# Exploring a minibinder against Mediator subunit 11

The target is Mediator of RNA polymerase II transcription subunit 11 from Percomorphaceae, possibly a single domain of it: MANERLRALEEVEKEIAMTLQCAGNIVLELSKDKHNASLLDRQLVQFQSSVNRVESELSSQIRYLTQVGHTVIVLPFCSSFVRC

The starting design is a 75-residue minibinder: MEDEEERRRRREERARRWLRLLRAFYLKMRAKLARVKKLEEEGEDEEEQVELLMDIIMLLKMMMEEVEKFKEEDD

The site is largely helical and hydrophobic. The binder's first helix follows target Leu6, Leu9, Ile16, Leu20 and Val27, while its second covers target Phe47, Val51, Leu58, Ile62 and Leu65. Target Arg5, Glu13, Asp33 and Glu55 offer charged partners.

All structures and binding effects here are inferred by computation, not observed. Each candidate is built from, and compared with, the best design so far, called the reference. Residues belong to the binder unless marked as the target's.

## p.Arg23Tyr + p.Ile57Val

What follows from an aromatic residue at 23 and a smaller one at 57? The rank is about unchanged. Tyr23 rests against target Leu20, which arginine only grazes, while Val57 keeps target Leu58 but leaves target Glu55. Neither substitution is retained.

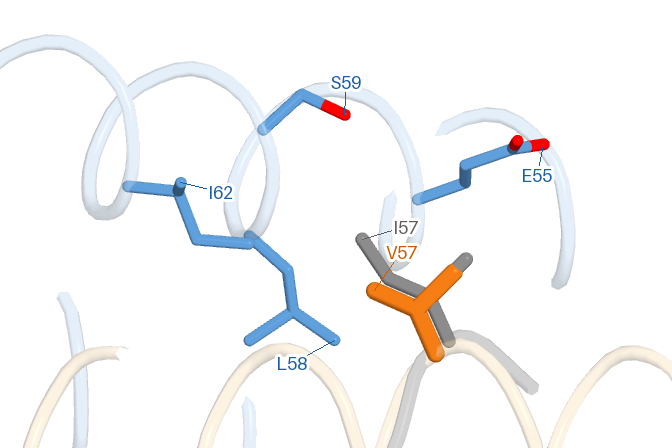
Binder p.Ile57Val near target Glu55 and Leu58, with the old side chain gray, the new one orange and target residues blue. These views use one predicted model apiece and draw its polar contacts as dashes; the text counts only contacts that most of the models share.

## p.Glu47Ala + p.Lys71Ile

How does removing two charges from the second helix play out? The candidate ranks far lower. In the reference, Glu47 has no steady partner and Lys71 lies against target Leu30 and Leu44. The candidate cannot be placed reliably, so contacts offer no explanation.

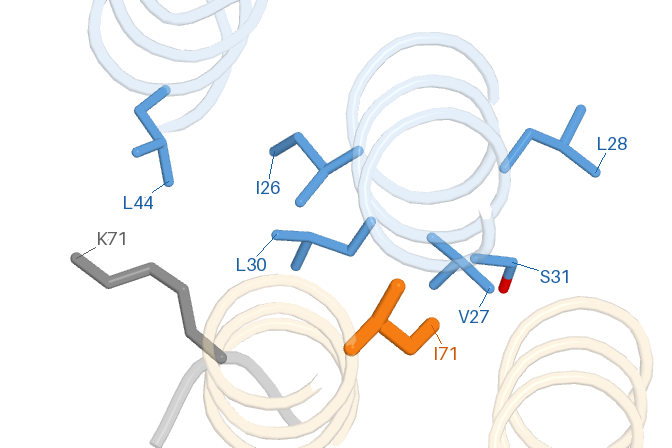
Binder p.Lys71Ile, overlaid on the earlier pose, near target Leu30 and Leu44.

## p.Glu46Pro + p.Leu53Ala + p.Lys71Ile

What if Ile71 comes with Pro46 and Ala53? This candidate is predicted to bind better and becomes the reference. Ile71 keeps target Leu30 and trades target Leu44 for Ile26, plausibly suiting this nonpolar patch better than lysine. Pro46 still meets target Leu65, and Ala53 keeps target Ile62 while releasing target Gln61. No substitution earns the credit alone, especially given Ile71's earlier showing.

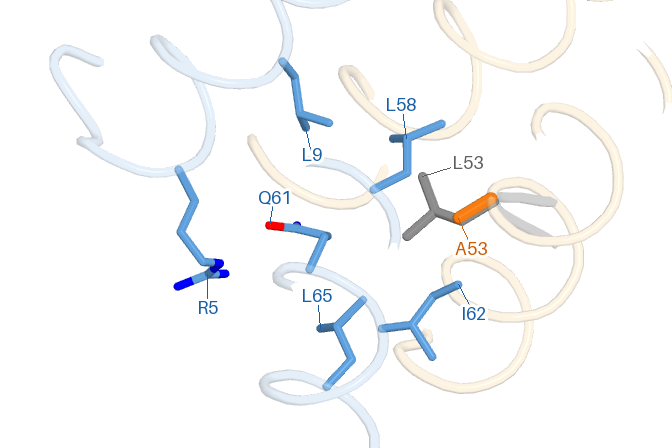
Binder p.Leu53Ala beside target Gln61 and Ile62.

## p.Leu33Phe + p.Glu40Asp

What do a ring at 33 and a shorter acid at 40 bring? The predicted effect is strongly negative. Phe33 adds target Leu9 to leucine's contacts. Asp40 preserves the salt bridge to target Arg5 but loses packing against target Arg5, Leu6 and Leu9. Pro46 also leaves target Leu65, suggesting that this end sits differently.

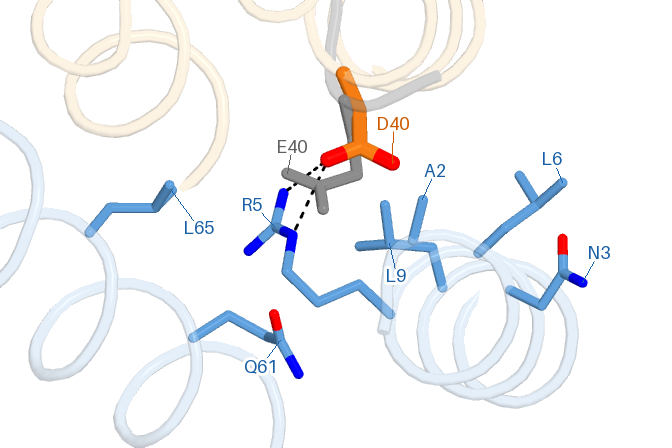
Binder p.Glu40Asp near target Arg5, Leu6 and Leu9.

## p.Tyr26Phe + p.Ile56Leu + p.Leu60Lys

How do two conservative swaps and a new charge fare? The candidate is predicted to bind much worse. Phe26 and Leu56 keep their predecessors' partners. Leu60 sits among target Thr19, Val51 and Val54, whereas lysine retains only target Val51 and pairs with target Glu55. Putting charge into a mostly nonpolar patch is the likeliest cost, despite the new salt bridge.

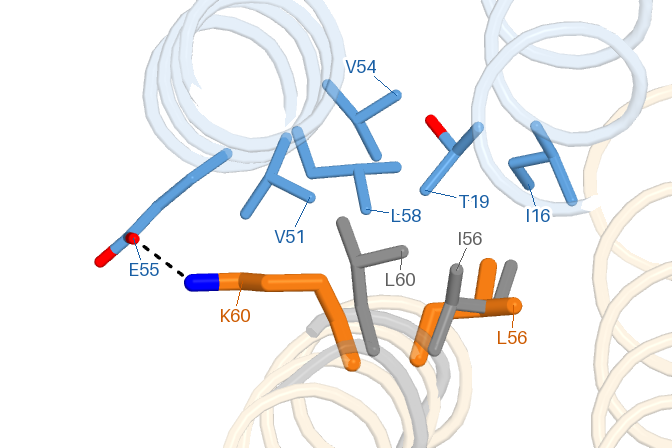
Binder p.Leu60Lys + p.Ile56Leu near target Val51, Val54, Glu55 and Leu58.

## p.Lys37Phe + p.Glu40Thr + p.Ile57His

Where does a candidate with Phe37, Thr40 and His57 land? It ranks far lower. Phe37 and Thr40 touch target Leu6 and Leu9, but the salt bridges to target Glu13 and Arg5 disappear. His57 hydrogen-bonds to target Glu55 while giving up hydrophobic contact with target Leu58. These possible costs cannot be separated here.

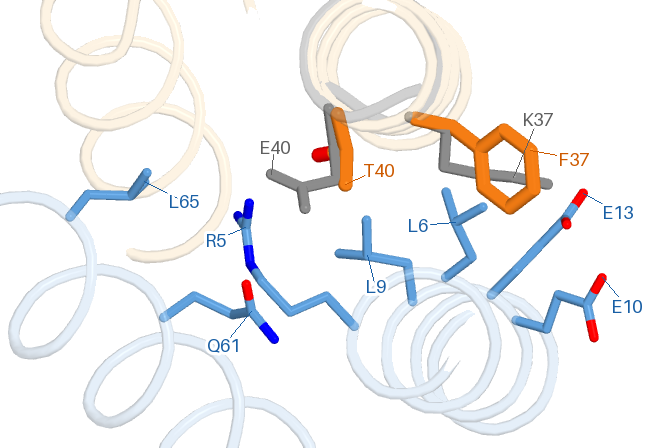
Binder p.Glu40Thr + p.Lys37Phe near target Arg5, Leu6, Leu9 and Glu13.

## p.Trp18Gln + p.Asp75Pro

What happens with glutamine at 18 and proline at the tail? The predicted effect is positive, and both enter the reference. Gln18 settles against target Val27, which the bulky tryptophan only brushes, so a slimmer side chain may fit more easily. Position 75 has no lasting contact in either form, although its contribution cannot be excluded.

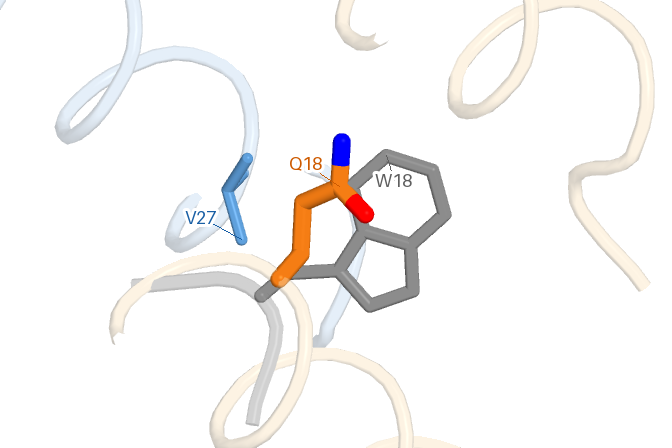
Binder p.Trp18Gln beside target Val27.

## p.Leu19Val + p.Ala53Trp + p.Phe70Tyr

What comes of shrinking 19, enlarging 53 and adding a hydroxyl at 70? Binding is predicted to be much worse. Trp53 exchanges target Ile62 for target Leu9, Val12, Leu58 and Gln61, possibly crowding the space between the helices. Val19 loses target Gly24, while Tyr70 keeps phenylalanine's partners. Touching more residues need not mean fitting better.

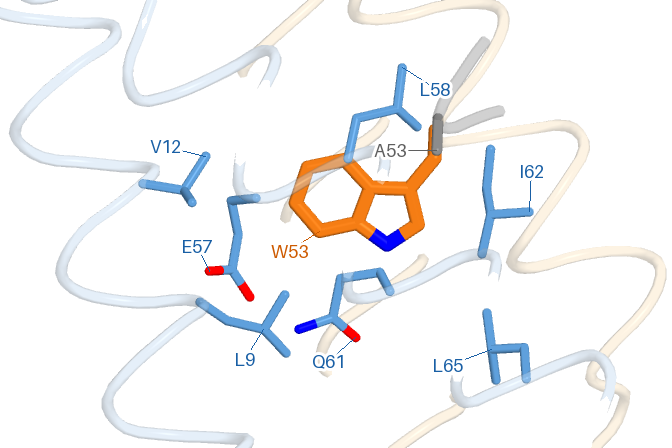
Binder p.Ala53Trp among target Leu9, Val12, Leu58, Gln61 and Ile62.

## p.Val50Ala + p.Met54Gly + p.Asp74Ser

Does trimming these three side chains matter? The predicted effect is roughly neutral, and the reference stays. Ala50 loses target Ile62 but keeps target Leu65, position 54 remains peripheral, and Ser74 makes fuller contact with target Leu30 than aspartate does.

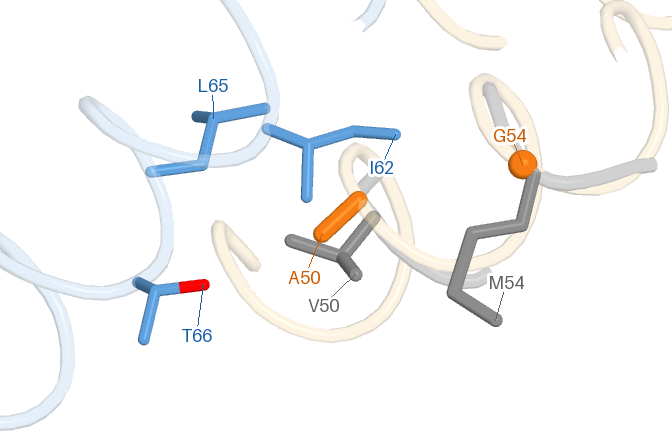
Binder p.Val50Ala + p.Met54Gly near target Ile62, Leu65 and Thr66.

## p.Met29Leu + p.Phe70His

How do leucine at 29 and a polar ring at 70 compare with the reference? They rank about level with it and are not adopted. Leu29 covers target Ile16 as methionine does. His70 holds target Val27 but releases target Leu30, with no evident net cost.

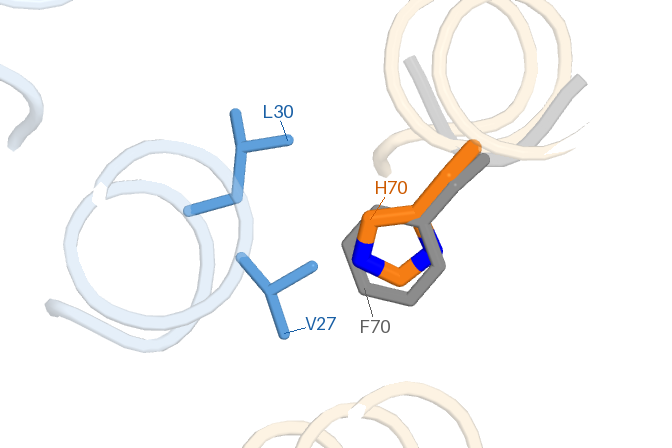
Binder p.Phe70His beside target Val27 and Leu30.

## p.Gln49Ile + p.Leu60Val

What do beta-branched residues do at 49 and 60? The rank hardly moves, so the reference stands. Ile49 inherits the contact with target Leu65. Val60 reaches only target Val51 but, unlike lysine, remains nonpolar, which may explain why it is tolerated.

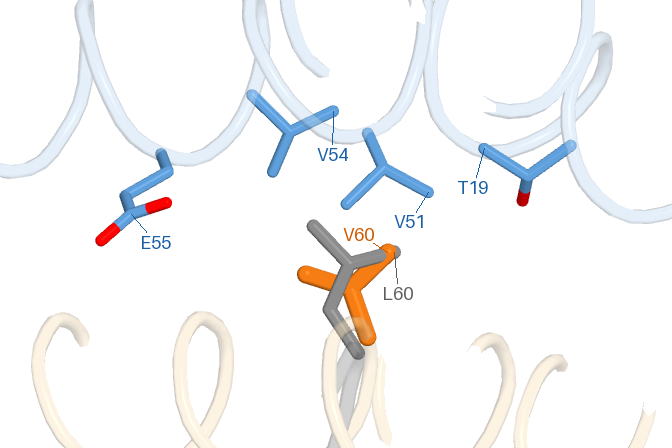
Binder p.Leu60Val near target Thr19, Val51 and Val54.

## p.Tyr26Phe + p.Lys61Glu + p.Ile71Val

What if a charge reversal accompanies two small trims? Predicted binding is similar, and nothing carries forward. Glu61 replaces a salt bridge to target Glu55 with a close like charge, Val71 loses target Ile26, and Phe26 preserves tyrosine's packing. New contacts elsewhere, including Val50 with target Ile73, might compensate.

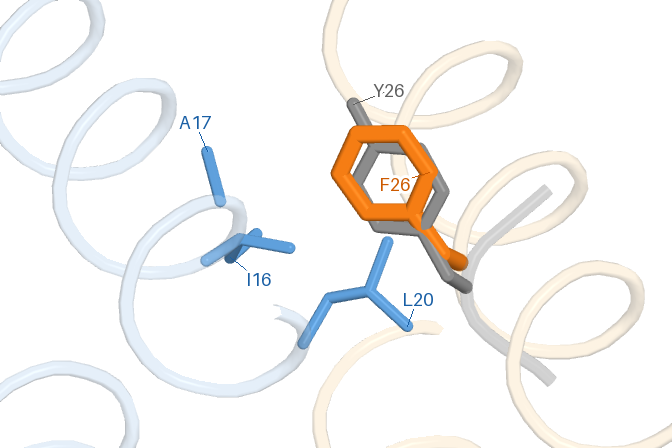
Binder p.Tyr26Phe beside target Ile16, Ala17 and Leu20.

## p.Lys38Glu + p.Glu40Ala + p.Val50Ala

How does the design respond to an acid at 38 and two alanines? It ranks about the same, leaving the reference in place. Position 38 has no steady partner, Ala50 loses target Ile62, and Ala40 surrenders most packing and the salt bridge to target Arg5. That bridge therefore seems dispensable, and lost contacts at 40 alone are unlikely to explain the earlier drops.

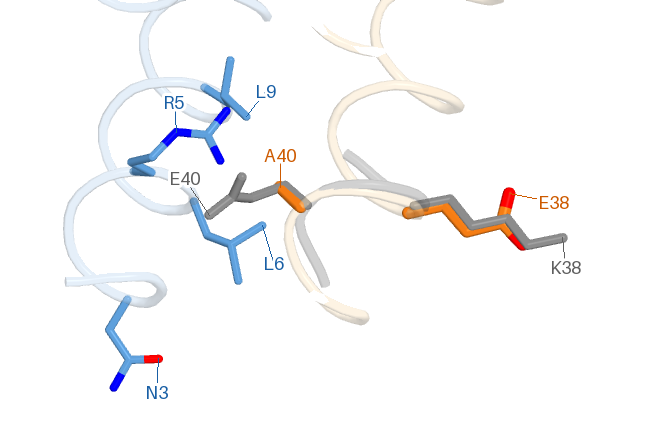
Binder p.Glu40Ala + p.Lys38Glu with target Arg5, Leu6 and Leu9.

## p.Leu19Asp + p.Leu60Val

What does an acid at 19 do alongside Val60? The predicted effect is about neutral, and the reference is kept. Leu19 covers target Gly24, Val27 and Leu28, whereas aspartate merely skims target Val27. Val60 again meets only target Val51. The contacts do not clearly explain this tolerance.

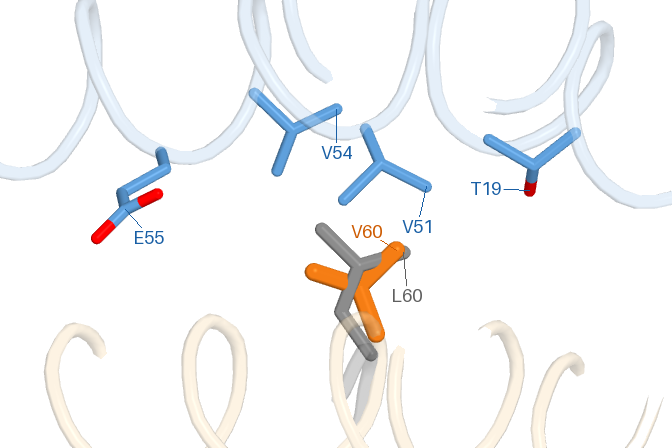
Binder p.Leu60Val with target Thr19, Val51, Val54 and Glu55.

## p.Glu41Arg + p.Lys61Arg

Do two arginines shift the prediction? The rank stays much the same, and neither is kept. Arg41 touches target Leu6 as glutamate does, presumably through its hydrocarbon stem, and Arg61 reproduces lysine's salt bridge to target Glu55.

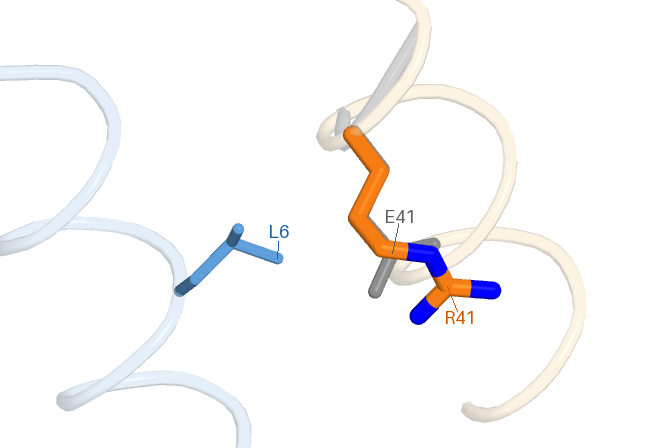
Binder p.Glu41Arg beside target Leu6.

## p.Tyr26His + p.Glu41Gln + p.Pro46Glu

What about His26 and Gln41, with glutamate restored at 46? The candidate is predicted to bind about equally well, so the reference remains. The smaller ring loses target Ile16 but keeps target Ala17 and Leu20. Gln41 and Glu46 still meet target Leu6 and Leu65, respectively, and proline appears optional.

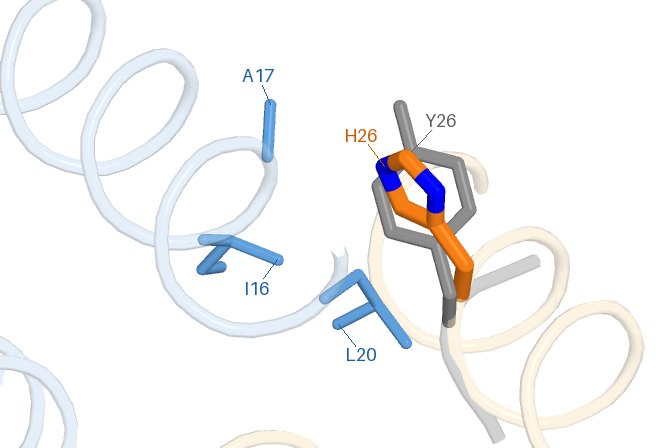
Binder p.Tyr26His near target Ile16, Ala17 and Leu20.

## p.Arg11Trp + p.Leu33Ala + p.Glu40Asp

How does Asp40 fare with Trp11 and Ala33? This candidate ranks lower. Trp11 forfeits the salt bridge to target Asp33, and Ala33 scarcely reaches target Val12 and Glu13, where leucine packs. Asp40 keeps its bridge to target Arg5 and hydrogen-bonds to target Gln61, but leaves target Leu6. The losses at 11 and 33 are plausible causes, though neither is isolated.

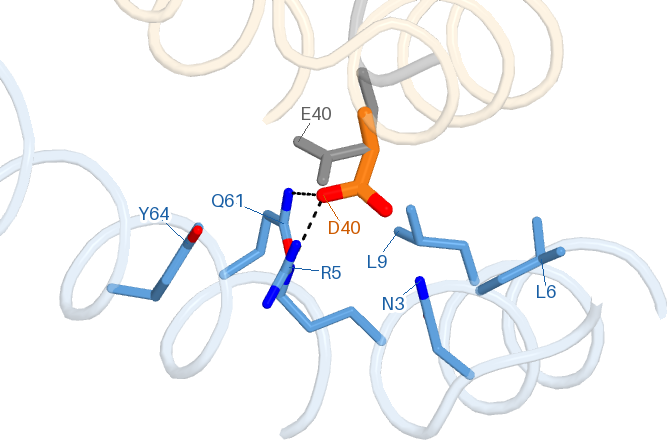
Binder p.Glu40Asp near target Arg5, Leu6, Leu9 and Gln61.

## The resulting design and what the target favors

The best design carries p.Trp18Gln + p.Glu46Pro + p.Leu53Ala + p.Lys71Ile + p.Asp75Pro. It ranks far higher than the start, and its interface is predicted with confidence.

Its sequence is: MEDEEERRRRREERARRQLRLLRAFYLKMRAKLARVKKLEEEGEDPEEQVELAMDIIMLLKMMMEEVEKFIEEDP

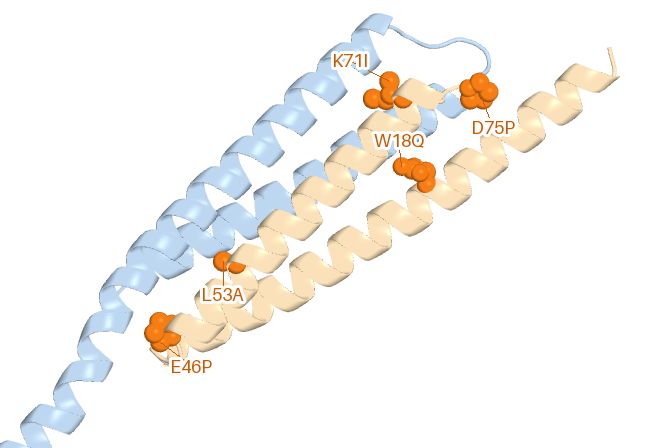
The final complex, with the target pale blue, the binder pale orange and side chains that differ from the start as orange spheres.

The predictions favor a largely nonpolar face across both binder helices. On the first, that means a ring at 26 against target Leu20, methionine or leucine at 29 against target Ile16, and leucine at 33 against target Val12. On the second, it means aliphatic residues at 56 and 57 against target Leu58, leucine or valine at 60 against target Val51, and isoleucine or valine at 71 against target Leu30. Small Ala53 and slender Gln18 belong to favored combinations, though neither is tested alone.

Among charged residues, the predictions favor keeping Arg11 and Lys37 opposite target Asp33 and Glu13, while the salt bridges from 40 and 61 appear replaceable. The features to avoid, each inferred from combined substitutions, are lysine at 60, great bulk at 53, histidine at 57, aromatics at 11 or 37, and resizing Leu33 alongside aspartate at 40.